# Editing an antibody against a bacterial DUF2203 family protein

The starting design is an antibody Fv that sits across a helix and several loops of its target, a bacterial DUF2203 family protein. All structures and binding effects described here come from computation, and none is an experimental observation.

Target sequence: MNYQHTIHFTLEAANDKLDNIKADIEEMMNLKRKLDQKGFDVYSHSYLGGSGPNGQGAFPEEMEGLINILRRLNDDGVIVKGIDRGLVDFPHLRNNGEEVYLCWKYGEGDINWWHTIPDGFSGRRNISEL

Starting design: VH: QVQLKESGPGLVAPSQSLSITCTVSGFSLTRYSVNWIRQPPGKGLEWLGMIEWQGGTLYNSALKSRLSITKDNSKSQVFLKMNSLQTDDTARYYCARDLSRLDPSLVFNYWGQGTLVTVSA VL: DIQMTQTTSSLSASLGDRVTISCRASHDVYHFLNWYQQKPDGTLKLLIYYIEYLQSGVPSRFSGSGSGTDYSLTISNLEQEDVATYFCQQSFADPATFGGGTKLEIK

In silico complex, binder last:
């Protein structure tokens, strides 16, 4: 087996995890909005591939809070695909052995969508086809 | 400074195809999504679709069968193609940058000036 | 699709007035509600995103509020450059959809 991820969720486990992380996803979105209002580029942080803050000084407290949330989600195997929309993917193994993503966006209730890893959000299919 | 500028044909005959180019500067197409929005004369705004920083596309389902959005990252250009034009496709066509770096928010923080396309025999 | 409705298509006000423009969504948009200004020449710019956050460079006399399906844009101390058409837009669901616009004129 040559899977991209080591942590995989059943649909039931992903929905259970989602219930536990919804508050973190809401706070993630809130912190991003606050940082945008302050004029900070969140992608300047090294965790998101950046070189650190422009000029002098440390990142504001909101930035460290955001990064801490992203780290916790990643450690749980949850893939954040969009900070602003609360878009997350859960790695999943279909019965045929195919590795896919269960896909959820803030406000959608239980998970109803999935997509192949290369198709992304725009190629998501209803869970009835899983 | 972020800029987007649309360049299109002006006048197109019905049943033909529309091609519009959005040329961008002040940001990279490898980091931001670009959207297409149109406005028929005297009417409201309609989102057509977008191309993400990785090259994935998302289209308004009402128009999906007629739309194609592509880009050339090295030329800083995004391309809209629309097939099978009708007179009600007459509109001002805008390109706009997504607010969010990388994954899109569908919030449009910088707009081109728009280009008028008239579909007439 | 989520339908966005601005029932007031035009309104007139005097310089210095406070004006409020309303927007209703057919479904809850979960804070994903944005406002745009279109000048008479067709130029569009973002004013407010996620209900209440001002885009960089937008004067503080613009403010937004609302929740669920009901949203408002308020312009305090109306100025001549505020003559424009104002659109709400939801960014919660695909496709992104806009209200029909509210044209603001100075008496």
């Amino acid at each position: 087996m040559n899977y991209q991820h080591t942590i995989h969720f059943t649909l039931e486990a992903a929905n259970d995890k989602l219930d536990n992380i919804k508050a973190d996803i809401e706070e993630m979105m809130n912190l991003k909005r606050k940082l945008d209002q302050k004029g900070f580029d969140v992608y300047s942080h090294s965790y998101l591939g950046g070189s650190g803050p422009n000029g002098q000084g440390a990142f504001p407290e909101e930035m460290e809070g955001l990064i801490n949330i992203l780290r916790r989600l990643n450690d749980d195997g949850v893939i954040v695909k969009g900070i602003d929309r609360g878009l997350v993917d859960f790695p999943h193994l279909r019965n045929n052995g195919e590795e896919v993503y269960l896909c959820w966006k803030y406000g959608e209730g239980d998970i109803n969508w999935w997509h192949t890893i290369p198709d992304g959000f725009s190629g998501r299919r209803n869970i009835s086809e899983l | 400074q972020v800029q987007l500028k649309e360049s299109g044909p002006g006048l197109v005959a019905p049943s033909q195809s529309l091609s519009i180019t959005c040329t961008v500067s002040g940001f990279s197409l490898t980091r931001y999504s670009v959207n297409w929005i149109r406005q028929p004369p005297g009417k409201g705004l309609e989102w057509l679709g977008m191309i993400e920083w990785q090259g994935g596309t998302l289209y308004n389902s009402a128009l999906k069968s007629r739309l194609s959005i592509t880009k050339d990252n090295s030329k800083s250009q995004v391309f809209l193609k629309m097939n099978s034009l009708q007179t009600d496709d007459t509109a001002r066509y805008y390109c706009a940058r997504d607010l969010s770096r990388l994954d899109p928010s569908l919030v449009f923080n910088y707009w081109g000036q728009g280009t008028l396309v008239t579909v007439s025999a | 699709d989520i339908q966005m409705t601005q029932t007031t298509s035009s309104l007139s006000a005097s310089l210095g007035d406070r004006v409020t423009i309303s927007c209703r969504a057919s479904h809850d948009v979960y804070h994903f509600l944005n406002w745009y200004q279109q000048k008479p020449d067709g130029t569009l710019k973002l004013l407010i995103y996620y209900i209440e956050y001002l885009q960089s460079g937008v004067p503080s006399r613009f403010s937004g509020s609302g929740s669920g399906t009901d949203y408002s844009l308020t312009i305090s101390n109306l100025e001549q450059e505020d003559v424009a058409t104002y659109f709400c837009q939801q960014s919660f669901a695909d496709p992104a959809t806009f209200g029909g616009g509210t044209k603001l004129e100075i008496k």

H: and L: mark heavy- and light-chain residues, and target residues carry no prefix. Numbering is sequential along each chain and follows no antibody scheme.

CDR-H3 occupies the middle of the site. H:R101 forms a salt bridge with D41, H:L102 rests against Y43, and H:S100, H:D103, H:P104 and H:S105 meet the stretch from K81 to R85. Light-chain tyrosines in and beside CDR-L2 face the helix at R33 and Q37, while CDR-L1 and CDR-L3 cover R85 and K105 to G107. CDR-H2 reaches S122.

## 1. What does H:R101->W do in CDR-H3?

Predicted binding is reduced, so the starting design remains the incumbent, the best so far. Tryptophan still leans on Y43 but cannot replace the arginine's salt bridge with D41. Elsewhere, H:D103 loses contact with G82 and L:Y49 loses its hydrogen bond to Q37. A charge pair seems more useful here than a larger aromatic surface.

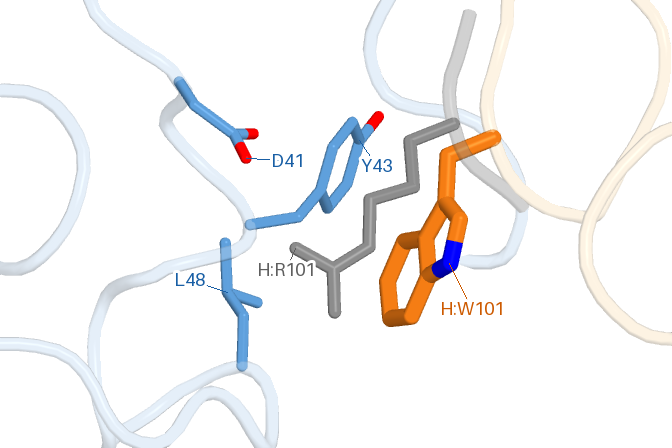
H:R101->W near D41, Y43 and L48 of the target, with the old side chain gray, the new one orange and target residues blue. In every panel, a dashed line is a polar contact in that particular model; the discussion ignores those that don't recur across predictions.

## 2. How do L:Y49->H, L:Y53->K and L:F92->L fare together?

This design comes out far behind in the prediction and is dropped. In the incumbent, L:Y49 hydrogen-bonds to Q37, L:Y53 lies against R33 and Q37, and L:F92 touches G107 while its backbone bonds to K105. The edited antibody cannot be placed reliably on the target, so its contacts are unknown and no single edit can be blamed.

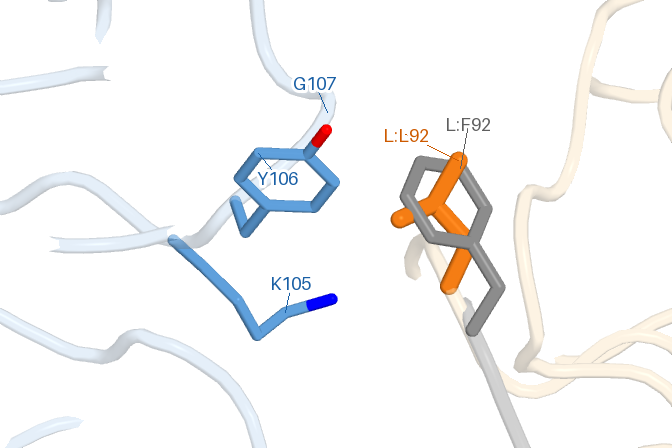
L:F92->L beside target residues K105, Y106 and G107.

## 3. What comes of combining H:P104->K, H:L106->N and L:L54->F?

Predicted binding is essentially unchanged, and the incumbent stays. H:K104 keeps the backbone hydrogen bond to R85 and adds contact with it, but brings positive charges together. H:N106 gives up a faint touch on R85, and H:D103 now lies near the similarly charged D84. L:F54 retains the backbone bond to Q37. Bonds made through the backbone can survive a change of side chain, which may explain the tolerance.

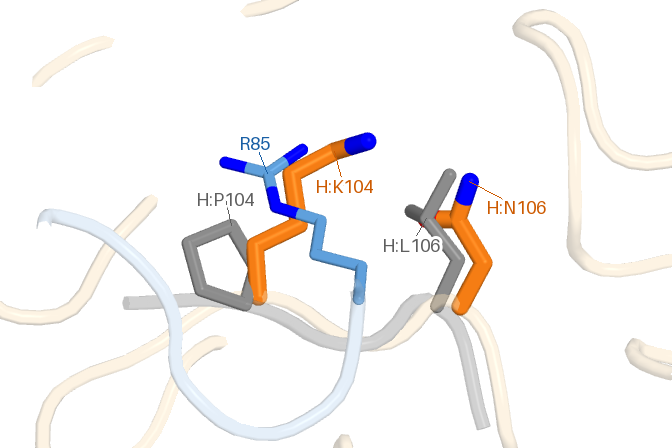
H:P104->K and H:L106->N with target residue R85.

## 4. Does L:Y49->M matter at the edge of CDR-L2?

The modelled interaction is about as strong as before, and the edit is not kept. This framework position trades its hydrogen bond to Q37 for contact with D36, while H:L106 settles against R85. The gains and the loss may roughly cancel.

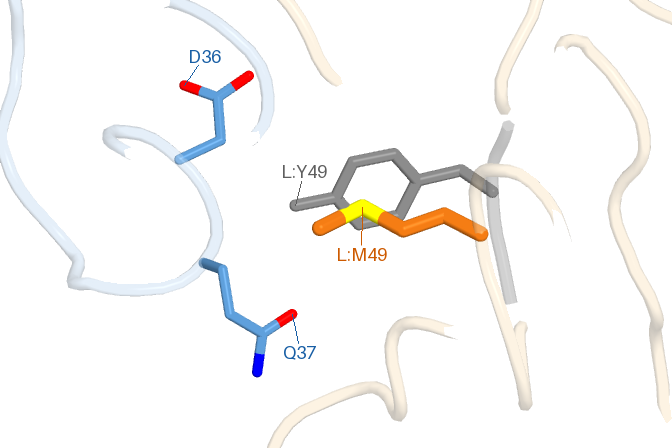
L:Y49->M next to target residues D36 and Q37.

## 5. What about L:Y49->F at the same position?

The modelled interface improves, and this design becomes the incumbent. Removing the hydroxyl ends the hydrogen bond to Q37, but the ring now rests against both D36 and Q37. Since methionine also loses that bond without harm, it appears dispensable, and phenylalanine may simply fit the helix surface more closely.

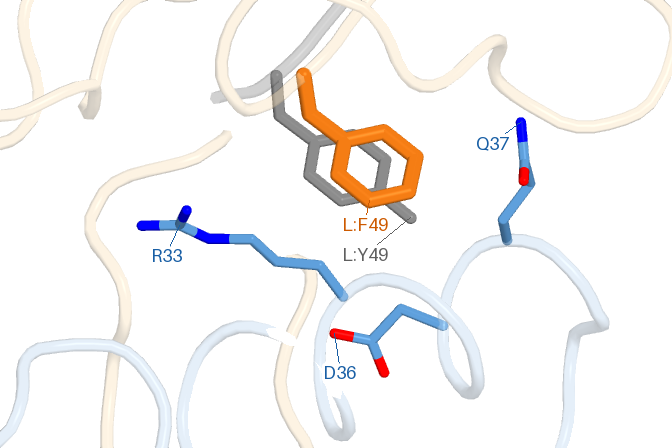
L:Y49->F with target residues R33, D36 and Q37.

## 6. How does the helix respond to L:Y53->R?

Predicted binding is sharply reduced, so the tyrosine stays. In the incumbent, this CDR-L2 residue hydrogen-bonds to N30 and lies along R33 and Q37. Arginine loses those contacts and puts a positive charge close to R33, making repulsion a likely contributor. H:S105 also parts from D84, and a new backbone bond from L:F92 to R85 does not compensate.

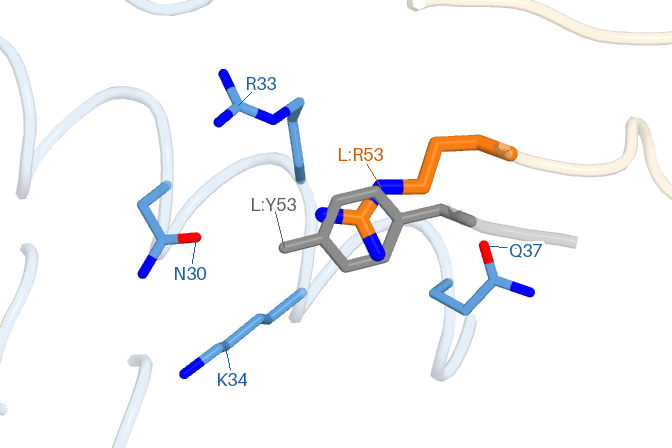
L:Y53->R among target residues N30, R33, K34 and Q37.

## 7. What happens with L:Y50->H?

This edit is predicted to boost binding and is carried forward. The CDR-L2 tyrosine only rests against R33, whereas histidine keeps that contact and adds a hydrogen bond. L:F49 now reaches R33 too. An uncharged histidine can accept a hydrogen bond from arginine, a plausible source of the gain.

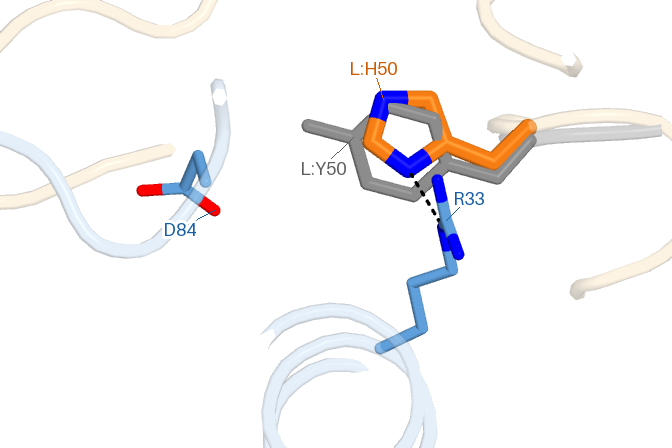
L:Y50->H near target residues R33 and D84.

## 8. What does H:P104->I change?

The modelled interaction gets stronger, giving a new incumbent. Isoleucine itself only grazes D84 and R85, and the backbone bond this position made to R85 is lost. Its neighbours gain instead: the H:L102 backbone hydrogen-bonds to Y43, and H:D103 bonds to the backbone of I83 and D84. Removing proline's rigid ring probably lets CDR-H3 settle more snugly.

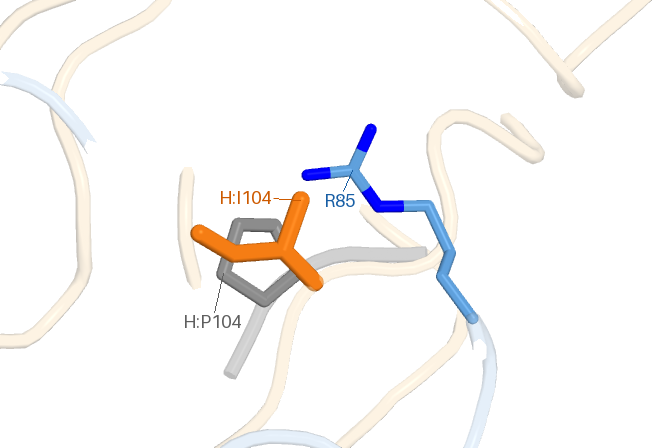
H:P104->I beside target residue R85.

## 9. What follows from the charge reversal H:D103->R?

The design falls far behind in the prediction and is discarded. The aspartate nestles against G82 and D84 and bonds to the target backbone, despite the nearby negative charge of D84. With arginine, no dependable bound arrangement emerges. A long hydrogen-bond donor is presumably a poor substitute for a short acceptor here.

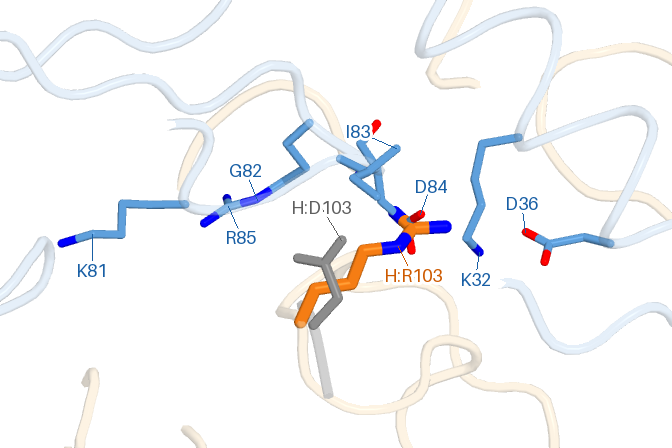
H:D103->R, laid onto the earlier design's pose, with target residues K32, D36 and K81 to R85.

## 10. How do H:R31->D, L:H50->Y and L:F92->L work as a set?

Predicted binding is improved, and all three edits enter the incumbent. H:31, in CDR-H1, makes no lasting target contact with either side chain. Restoring L:Y50 gives up the hydrogen bond to R33 but preserves contact with it. L:L92 lets go of G107 and keeps its backbone bond to K105.

Elsewhere, L:H31 in CDR-L1 now hydrogen-bonds to R33 and touches M29, H:I104 closes onto R85, and L:D94 loses its salt bridge with R85. The new CDR-L1 contacts may help, but the gain cannot be assigned to any one edit.

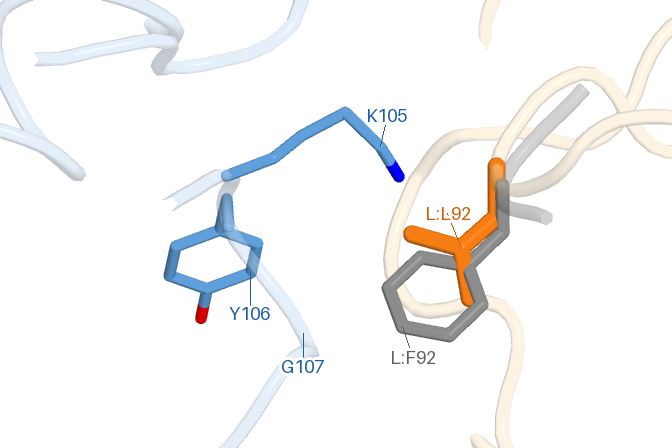
L:F92->L with target residues K105, Y106 and G107.

## 11. What is the effect of H:D103->A?

The modelled interaction gets weaker, and the aspartate is retained. Alanine merely brushes Y43 and D84, and its methyl group cannot bond to the backbone of I83 and D84. Neither removing a like charge near D84 nor regaining the L:D94 salt bridge with R85 makes up the difference. Together with the arginine result, this suggests that the aspartate's hydrogen bonds anchor the loop.

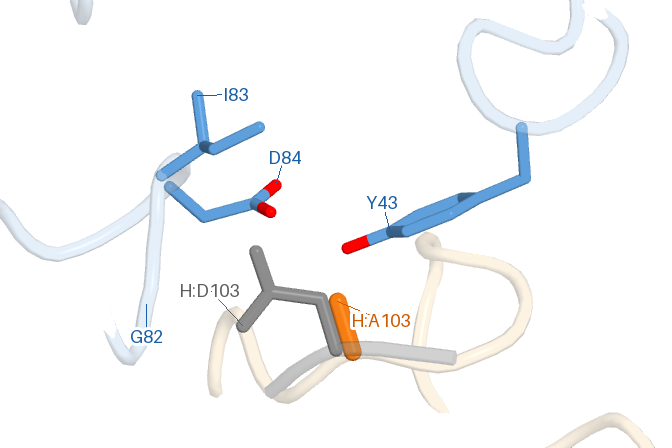
H:D103->A near target residues Y43, G82, I83 and D84.

## 12. How does H:S105->D play out?

The modelled interface deteriorates badly, and the incumbent stands. Serine sits directly against D84. Aspartate holds that contact but brings its own carboxylate next to the target's, which probably causes repulsion. L:H31 also loses its contact with M29.

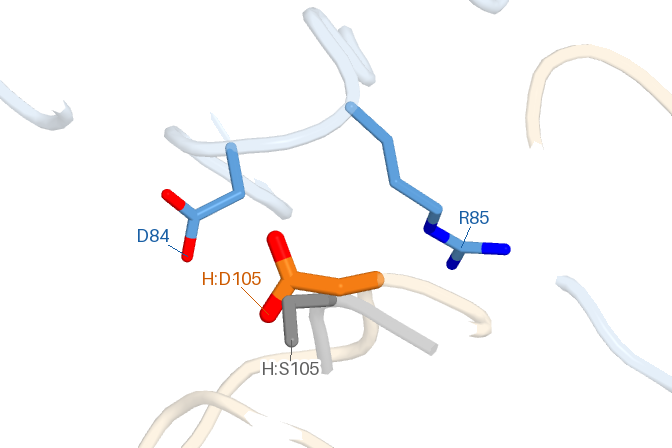
H:S105->D next to target residues D84 and R85.

## 13. Does L:Y53->L make a difference?

The prediction puts this design about level with the incumbent, which keeps its place. Leucine maintains contact with Q37 but no longer reaches R33, while H:I104 gains a backbone bond to R85. The ring thus appears optional, which points to charge as the likelier problem with arginine at this position.

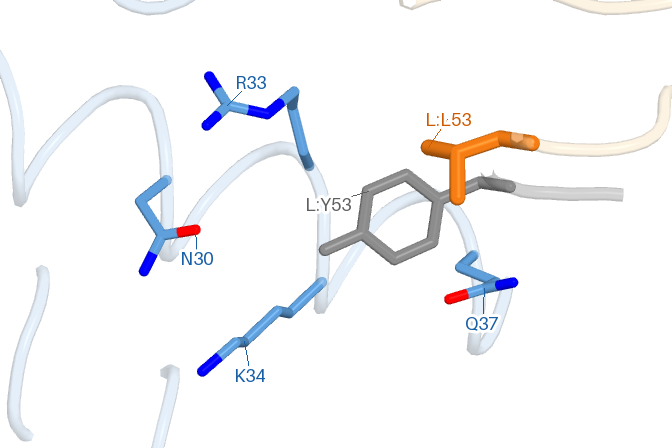
L:Y53->L among target residues N30, R33, K34 and Q37.

## 14. What does the larger ring of L:F49->W bring?

Predicted binding is about the same, so phenylalanine stays. Tryptophan adds R33 to the existing contact with D36. H:L106 meets R85, L:L92 meets Y106, and the L:D94 salt bridge returns. However, H:I104 draws away from R85, and L:H31 loses its M29 contact and its bond to R33. The extra bulk seems to redistribute contacts without net benefit.

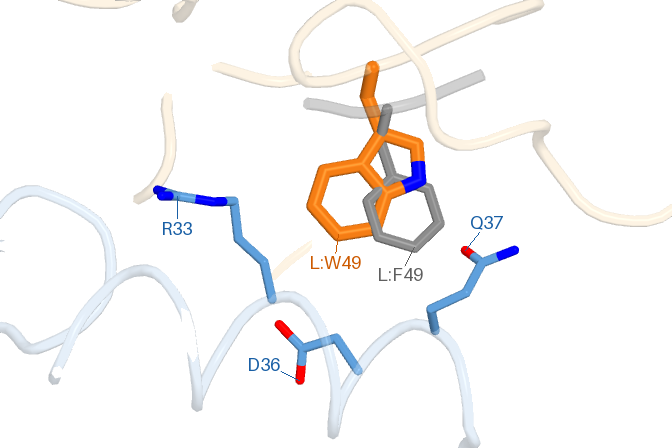
L:F49->W with target residues R33, D36 and Q37.

## 15. What happens in CDR-H2 with H:T57->V?

The modelled interaction holds steady, and the edit is not adopted. In the incumbent, threonine only skims S122, and the similarly shaped valine does likewise. This position now appears too peripheral for its hydroxyl to matter.

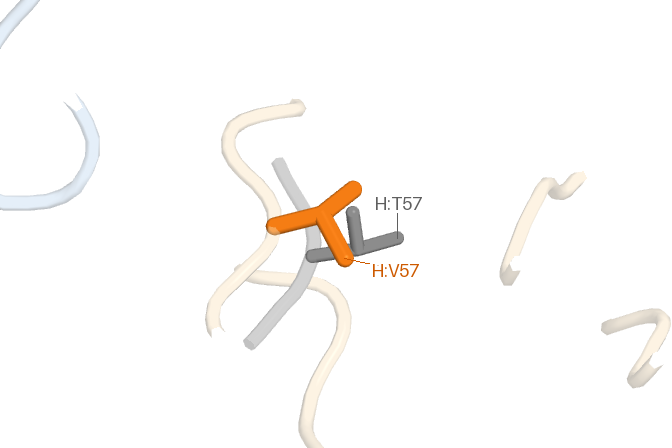
H:T57->V, with no target residue close enough to be drawn.

## 16. How does CDR-H3 take H:S105->F?

The edit is predicted to diminish binding greatly, so serine is kept. Phenylalanine touches R33 as well as D84, and H:I104 gains a backbone bond to R85. Yet H:L102 loses its bond to Y43, H:D103 its close fit against D84, and L:H31 its contact with M29. The ring may push the loop out of place. Since aspartate also fares poorly, the position seems to need a small, neutral residue.

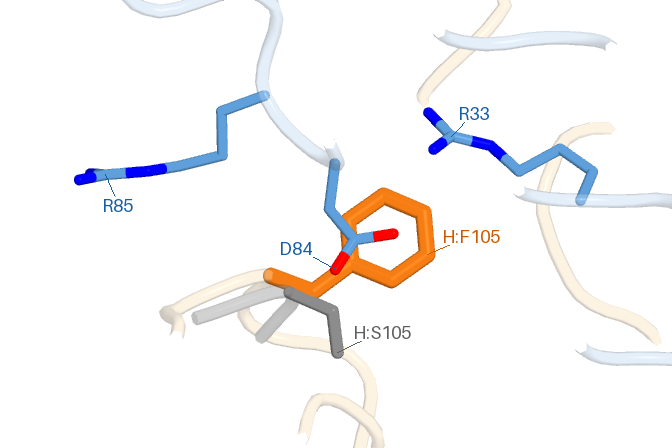
H:S105->F near target residues R33, D84 and R85.

## Which design comes out best?

Design 10 is the overall best, far ahead of the start in predicted binding and with a confidently modelled interface. It carries H:R31->D, H:P104->I, L:Y49->F and L:F92->L, with L:50 back at its original tyrosine.

Final design: VH: QVQLKESGPGLVAPSQSLSITCTVSGFSLTDYSVNWIRQPPGKGLEWLGMIEWQGGTLYNSALKSRLSITKDNSKSQVFLKMNSLQTDDTARYYCARDLSRLDISLVFNYWGQGTLVTVSA VL: DIQMTQTTSSLSASLGDRVTISCRASHDVYHFLNWYQQKPDGTLKLLIFYIEYLQSGVPSRFSGSGSGTDYSLTISNLEQEDVATYFCQQSLADPATFGGGTKLEIK

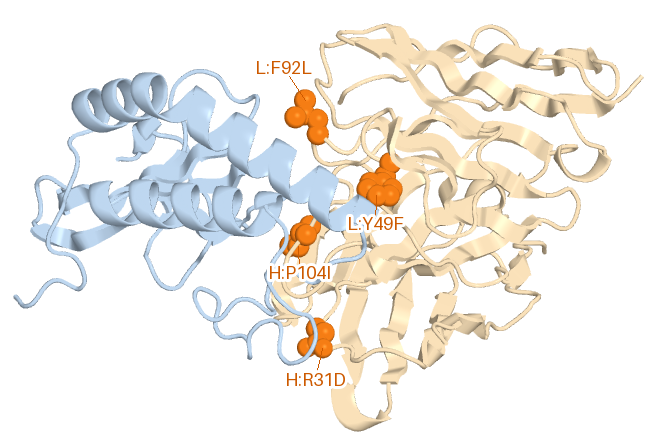
The whole final complex, with the target pale blue, the binder pale orange and side chains that differ from the start as orange spheres.

## What does this target want from a binder?

The predictions favor a CDR-H3 fitted closely to D41, Y43 and the stretch from G82 to R85. That means arginine at H:101 to pair with D41, aspartate at H:103 to bond to the target backbone, and a small, neutral serine at H:105. Isoleucine is preferred to proline at H:104, apparently for what it lets its neighbours do. H:S100 and H:L102 also contact this region, and L:Y30 and L:F32 cover Y106, though none of these is varied.

Along the helix, the predictions favor uncharged side chains: phenylalanine at L:49, tyrosine or leucine at L:53, and a histidine able to hydrogen-bond to R33, whether from L:50 or L:31. L:92 holds K105 through its backbone with either phenylalanine or leucine.

The changes to avoid, as modelled, are a positive charge at L:53 beside R33, an acid or a bulky ring at H:105 beside D84, and any edit that sacrifices the H:R101 salt bridge or the H:D103 hydrogen bonds.